# Nanobody design against the SCC4 helical face

A histidine sits among the aliphatic side chains and glutamates of a helical face on the target, the tetrapod cohesin loading complex subunit SCC4 homolog. Its ring can both pack against a partner and form hydrogen bonds. The binder is a 124-residue nanobody. All structures and binding outcomes here are computed predictions, and none has been measured.

Target sequence: MLAAVLPTTNPIVSSSSQEQARWWLPYYTKWAMENDHSQPLTGKQALNILHMAIEPILAHGAVLDKGRAMFLVAKCQVASAASYSPQKKTEALESAILNLNEAKTYFGMVDCKEQIRDILYLQARLYNSLGRVQERNKCSMLFRQIHQELPSHGVSLLLRL

Starting nanobody: QVQLQESGGGLVQAGESLRLSCAASGGTSSIQAMGWFRQAPGKEREFVASIMVIDEYTYAMDFVKGRFTISRDNSKNTLYLQMNSLKPEDTAVYYCAAGRRYSSFGDQNGADYWGQGTQVTVSS

This is the structural model for those sequences.
Amino acid sequence: MLAAVLPTTNPIVSSSSQEQARWWLPYYTKWAMENDHSQPLTGKQALNILHMAIEPILAHGAVLDKGRAMFLVAKCQVASAASYSPQKKTEALESAILNLNEAKTYFGMVDCKEQIRDILYLQARLYNSLGRVQERNKCSMLFRQIHQELPSHGVSLLLRL
Amino acid sequence: QVQLQESGGGLVQAGESLRLSCAASGGTSSIQAMGWFRQAPGKEREFVASIMVIDEYTYAMDFVKGRFTISRDNSKNTLYLQMNSLKPEDTAVYYCAAGRRYSSFGDQNGADYWGQGTQVTVSS
């Protein structure tokens, strides 16, 4: 069923069809959760689908894809947590933070500062929800530090057009 | 520092059931997956079944599917393996394992913590 809705062509430049297939599954899960109301998935349904892809991605995927997959896992955990009891919600948010740390490690290996910034923003929101003020403040500080490194380059890029 | 303690092993006759337990203690908030492995005499340790702690997704190898059920008690940080219809080839030392990564233990060495093991012996 999911294979029937996935594109059959390469949407980006890639070196193998196996890598392309692994690349698509996390993006399809995110797309279906956020943008395609004709196929509404809960966070739990998205995690079930992602379980089929996560192990192959972590075993054989490129570092960038590993980072994207772990980031998506954390987002799905946060979305699923809305329906949980208070105790299970706390555990799910703590688990999401750990998966975000792993994603940051992967993105750090490839110097993907924009993704690290976005992860820090989400981590700050999660720590705030958990009442962990010191950890929230640290994530916010690191977010601002990376954000300051990025925006001036965007203006320079526009002047080249 | 996570510690894992197995219990519930023993000697049973073929066709009987056993329930293994694994109590987790110490820094358990970092655990994202738990599972069971087994090692028969003269064989390599092999994966049996796993559970993701938060979303409770379970995975079990085909050789135990339908006979063994993995479960977890959320309130006690205790992992269980219900083993039904036991066969002599299920004789092994059974190990509890836990990992910090969100991934199944299947084809990957994702286990960070191990118990000491509990002996299960199935006689005819």

Numbering is sequential along each chain, with no antibody scheme. Target residues are labelled as such, and all others belong to the binder.

The histidine is target H51. In the starting model, M52 and Y57 of CDR2 and Y102 of CDR3 surround it, while Q32 of CDR1 hydrogen-bonds to target S95 and N99. Each mutant is built on the running best and compared with it.

## Y102V/S104Q

The prediction for Y102V/S104Q is that binding goes down. In the starting CDR3, Y102 hydrogen-bonds to target H51 and lies against target H51 and V73, while S104 hydrogen-bonds to target E55. The mutant has no reliable pose. Valine lacks tyrosine's reach and hydroxyl, but either mutation could be responsible, and neither is kept.

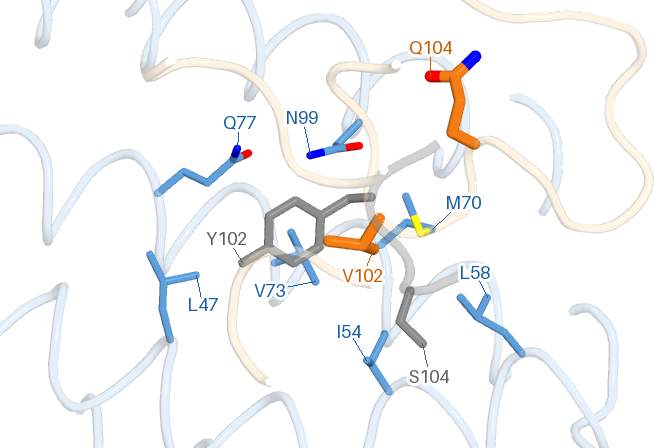
Y102V/S104Q, with old side chains in gray, new ones in orange and target residues, including I54, L58 and V73, in blue. Dashes in these pictures mark polar contacts in a single prediction; the text goes by what most predictions agree on, which may be fewer bonds.

## S29D

Following S29D, the nanobody is predicted to bind less tightly. S29 in CDR1 only grazes target E94. An aspartate might repel that glutamate, although the mutant cannot be placed well enough to confirm this. Serine stays.

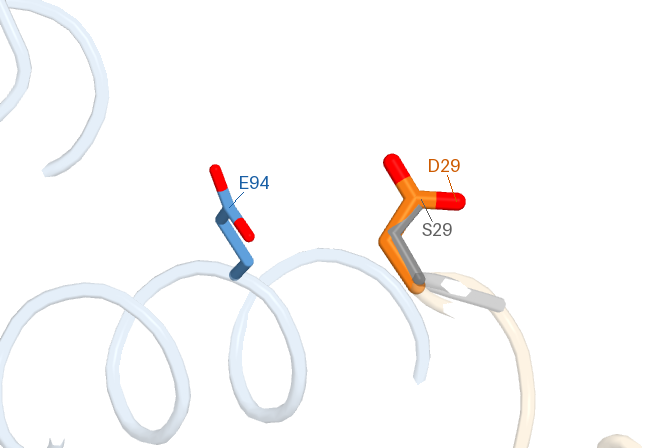
S29D beside target E94, with the mutant laid onto the earlier design's pose.

## S29P/Y102V

S29P/Y102V is expected to lower affinity sharply. It removes the ring that meets target H51 and V73, and proline restricts the CDR1 backbone near target E94. The modelled complex is uncertain and the two effects cannot be separated. Both mutations are dropped.

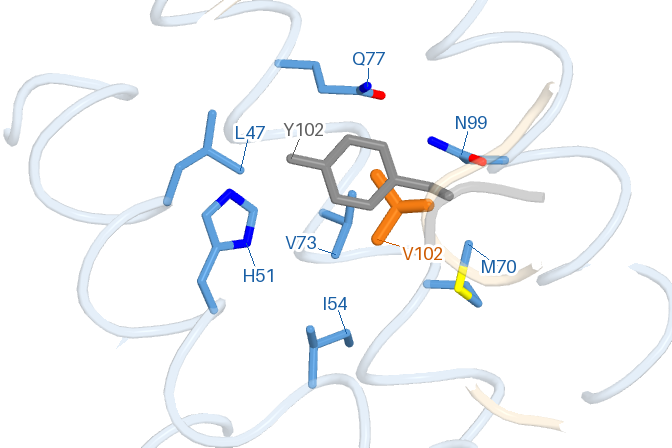
Y102V among target L47, H51, I54 and V73.

## I54V/Y57I

I54V/Y57I leaves predicted binding about where it was. In CDR2, V54 keeps isoleucine's packing against target E91 and A92 but loses the backbone hydrogen bond to target K88. I57 touches target K44 and L47 as well as the histidine that tyrosine contacted.

The pose shifts. Q32 gains contact with target L98, D55 hydrogen-bonds to target Q77, and the T58 backbone bonds to target H51, while Y102 loses its hold on that histidine. Gains and losses may cancel. The starting design remains the running best.

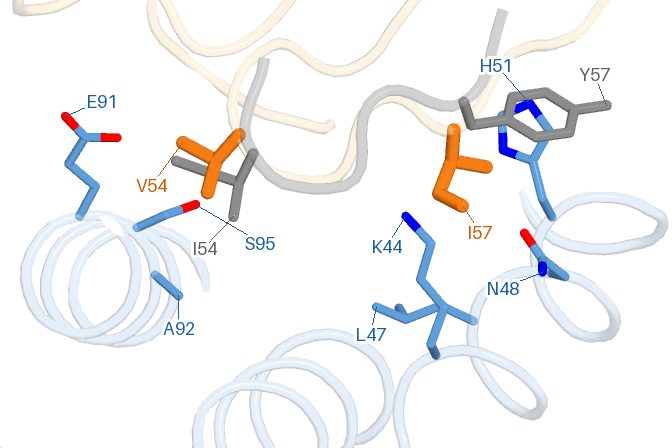
I54V/Y57I with target K44, L47, H51, E91 and A92.

## R101F/Y102L

Per the model, R101F/Y102L probably impairs recognition severely. R101 in CDR3 forms a salt bridge with target E102, which phenylalanine cannot make, and leucine cannot reproduce tyrosine's hydrogen bond to target H51. Losing these polar interactions is a plausible cause, but no dependable pose emerges. The pair is discarded.

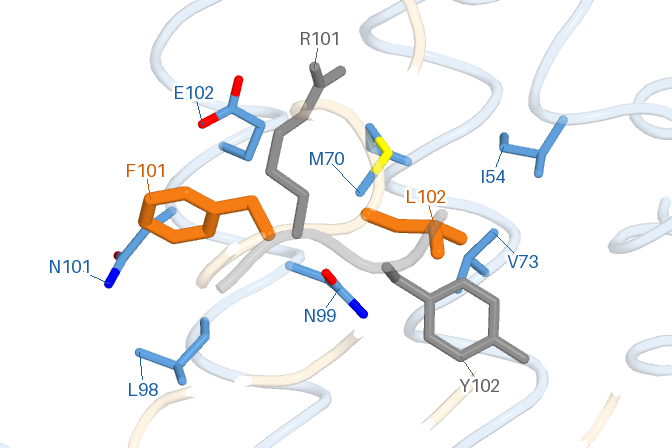
R101F/Y102L near target V73, L98, N99 and E102.

## R101D/Y102R

For R101D/Y102R, the computed call is a steep fall in binding. The new contacts are unresolved. By inference, aspartate puts a negative charge opposite target E102 in place of the salt bridge, and arginine brings a charge to the nonpolar surface around target V73. Neither is retained.

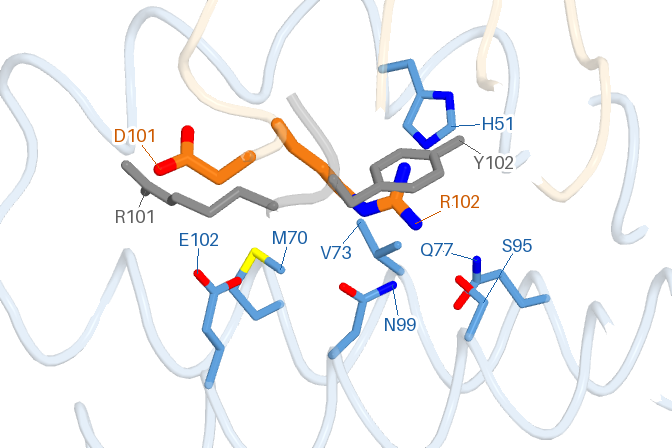
R101D/Y102R with target H51, V73 and E102.

## Y102V/D107E

With Y102V/D107E, the binder is predicted to hold the target far less tightly. D107 in CDR3 makes only glancing contact with target E55, and a longer acid could bring like charges closer. No trustworthy pose tests that idea. Every mutant containing Y102V has fared poorly, which casts suspicion on the valine without isolating it. The starting design stands.

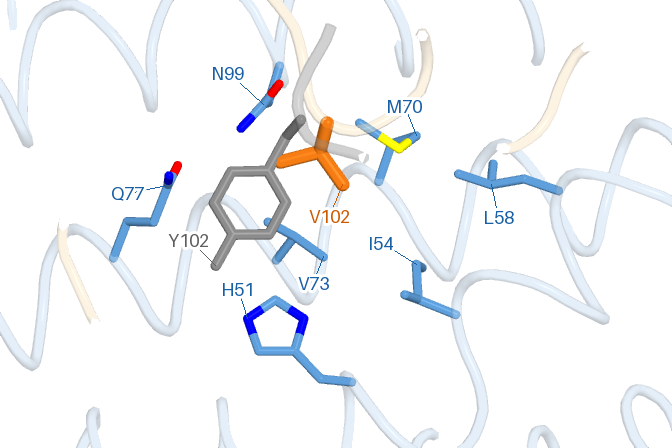
Y102V facing target H51, I54, M70 and V73.

## D55M

D55M is expected to reduce affinity greatly. D55 in CDR2 rests against target L47, so a hydrophobic replacement looks reasonable, yet the mutant does not settle into a credible pose. That contact does not explain the loss. Aspartate may support the loop's shape or nearby polar interactions, and it stays.

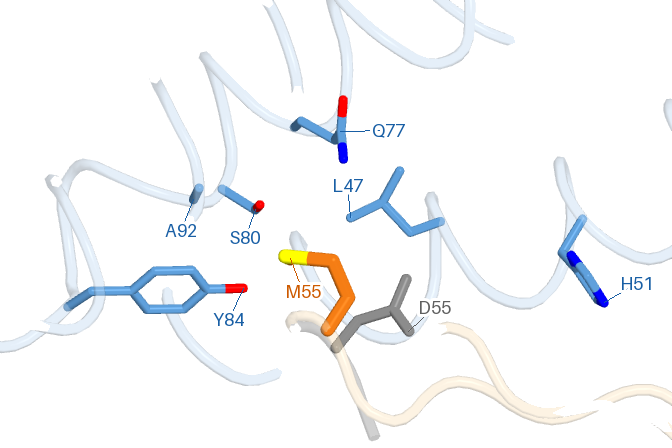
D55M near target L47, H51 and Q77.

## S104K

S104K makes the nanobody a stronger binder in the prediction. Serine's hydrogen bond to target E55 gives way to lysine packing against the same residue. Elsewhere, E56 gains a salt bridge with target K88, and Y59 a hydrogen bond to target H51. Positive charge may suit the glutamate's surroundings, although K104 forms no modelled salt bridge. This mutant becomes the running best.

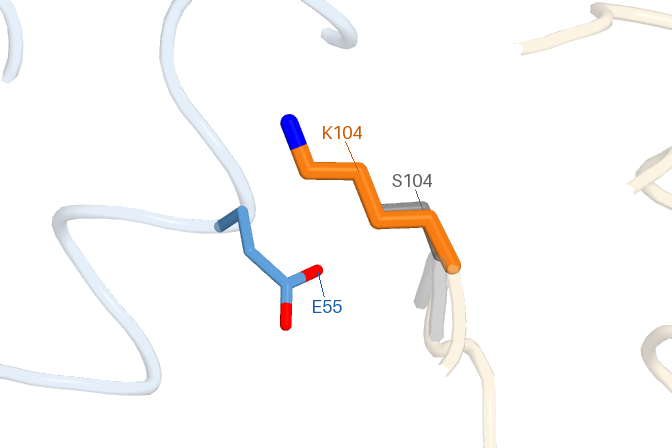
S104K beside target E55.

## Y57V

According to the model, Y57V probably weakens recognition by a wide margin. Tyrosine lies against target H51, whereas the valine mutant has no reliable placement. Valine may be too short to cover the histidine, since the longer isoleucine was tolerated, albeit alongside I54V. The running best keeps Y57.

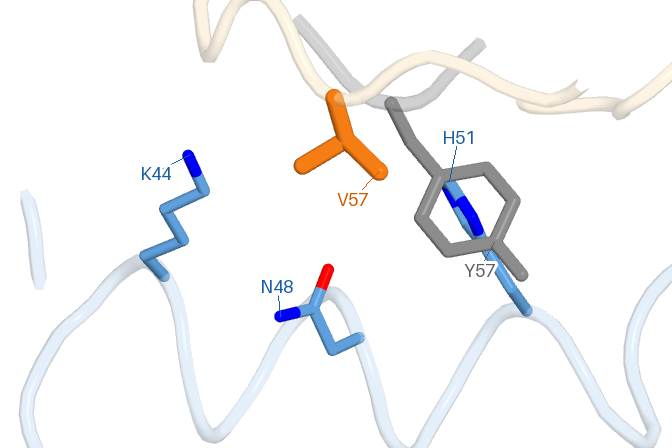
Y57V with target K44, N48 and H51.

## V53W

The prediction for V53W is that binding goes up. Neither side chain at this CDR2 position makes a persistent target contact, but framework residue R72 gains a salt bridge with target E91. The benefit appears indirect, perhaps because the larger ring changes how the loop sits. V53W is carried forward with S104K.

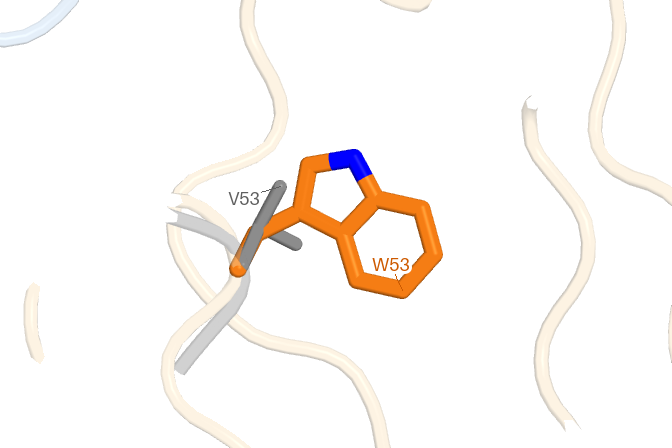
V53W, with no target residue close enough to be drawn.

## Y102W/G110D

Following Y102W/G110D, the binder is predicted to bind more tightly. Tryptophan gives up tyrosine's hydrogen bond, keeps the packing against target H51 and V73, and extends to target L47, L50 and I54. Position 110 in CDR3 has no stable contact before or after, and K104 loses its packing against target E55. Fuller coverage of the hydrophobic patch by the indole is a plausible explanation, though neither mutation is tested alone. Both join the running best.

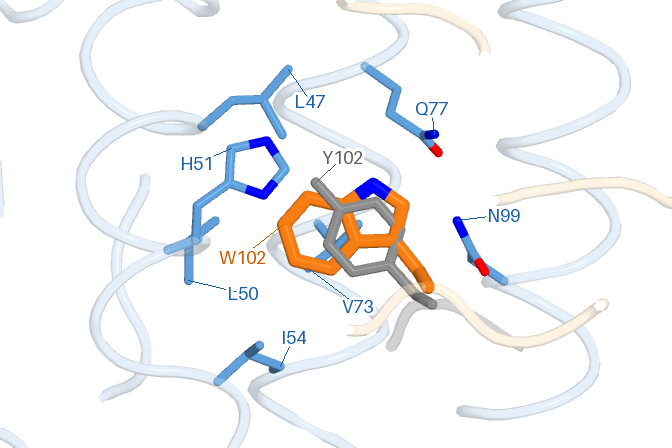
Y102W among target L47, L50, H51, I54 and V73.

## S103R

S103R is expected to raise affinity. Serine at this CDR3 position has no lasting contact, while arginine lies against target L58 and forms a salt bridge with target E102. Its hydrocarbon stem and charged tip seem well matched to a leucine next to an acid. R103 is adopted.

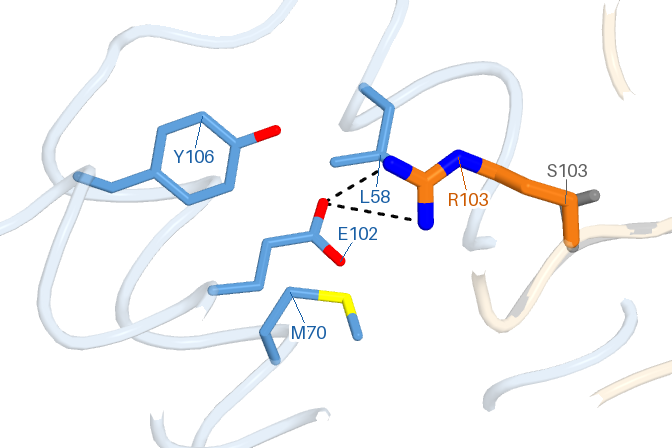
S103R with target L58, M70, E102 and Y106.

## R103F

R103F renders the nanobody a weaker binder in the model. Phenylalanine preserves the contact with target L58 but forfeits the salt bridge to target E102. A new hydrogen bond from R101 to target Y106 apparently does not compensate, suggesting that the charge at 103 matters beyond packing. Arginine stays.

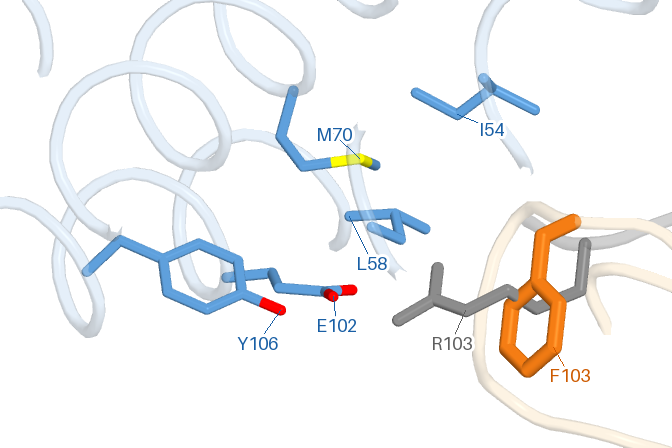
R103F near target I54, L58, E102 and Y106.

## I54V/Y57L

Per the model, I54V/Y57L probably enhances recognition. V54 preserves both the backbone hydrogen bond to target K88 and the packing against target E91 and A92. Y57 by now touches target N48 and H51, and leucine keeps these contacts while adding target L47. D55 moves its hydrogen bond from target H51 to target Q77, Y59 loses its bond to the histidine, and K104 comes to rest against it.

Leucine may fit this helix better, but its share is not isolated, and the earlier I54V/Y57I had a different background. Both mutations are carried forward.

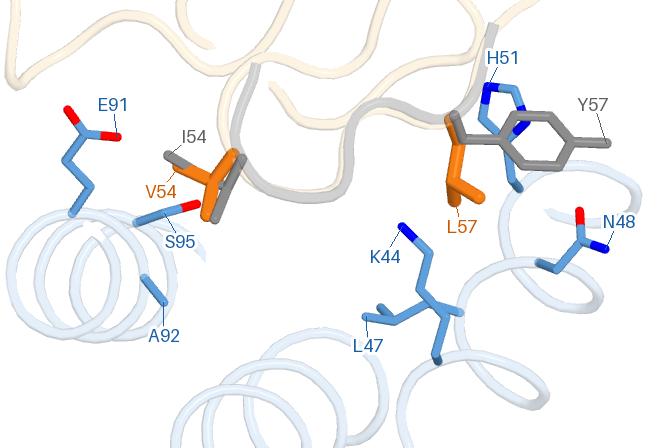
I54V/Y57L with target L47, N48, H51, E91 and A92.

## L57D/W102Y

The computed call for L57D/W102Y is a large drop in binding. D57 gains a salt bridge with target K44 and a hydrogen bond to target H51, but loses leucine's packing against target L47 and N48. Y102 regains its hydrogen bond to the histidine while giving up tryptophan's contacts with target L47, L50, I54 and N99.

D55 and Y59 bond to target H51 again, D55 releases target Q77, and K104 leaves the histidine. A like-charge approach between D110 and target E55 also disappears. The lost packing seems to outweigh the polar gains, and the pair is rejected.

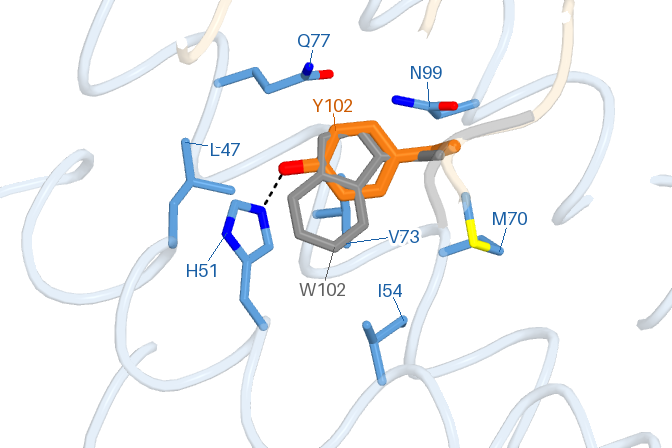
W102Y among target L47, H51, I54, V73 and N99.

## The resulting design

The overall best is V53W/I54V/Y57L/Y102W/S103R/S104K/G110D. It is predicted to bind far better than the starting nanobody, and its interface is modelled with confidence.

Final sequence: QVQLQESGGGLVQAGESLRLSCAASGGTSSIQAMGWFRQAPGKEREFVASIMWVDELTYAMDFVKGRFTISRDNSKNTLYLQMNSLKPEDTAVYYCAAGRRWRKFGDQNDADYWGQGTQVTVSS

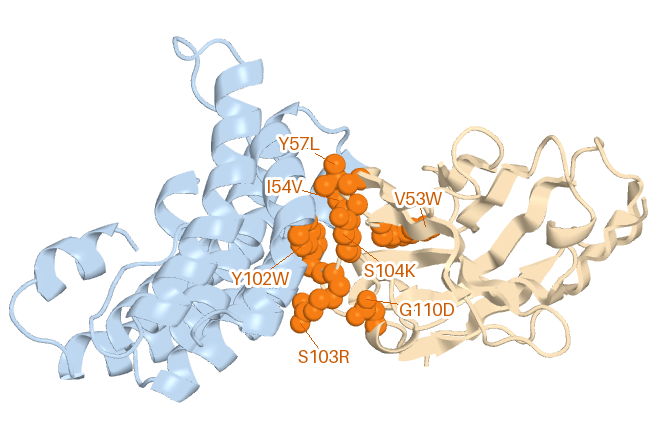
The whole final complex, with the target in pale blue, the binder in pale orange and side chains that differ from the start as orange spheres.

## What this target wants

The predictions favor hydrophobic coverage around target H51. M52 and L57 approach from CDR2, while W102 spans the patch formed by target L47, L50, I54 and V73. Beside it, they favor a positively charged CDR3, with R101 and R103 paired to target E102 and K104 against target E55. D110 also lies near target E55, a possible repulsion, and has no demonstrated benefit of its own.

Polar contacts complete the modelled interface. Q32 bonds to target S95 and N99, D55 to target Q77, and the N74 backbone to target Q87. Salt bridges join E56 to target K88 and R72 to target E91. A branched aliphatic residue at 54 fits against target E91 and A92, and tryptophan is favored at 53 despite making no steady contact.

The predictions disfavor aspartate at 29, methionine at 55, valine at 57 and phenylalanine in place of R103. Every mutant that removes R101 or the aromatic ring at 102 also loses ground, though each carries a second mutation. Trading the packing of L57 and W102 together for extra hydrogen bonds to target H51 is strongly disfavored.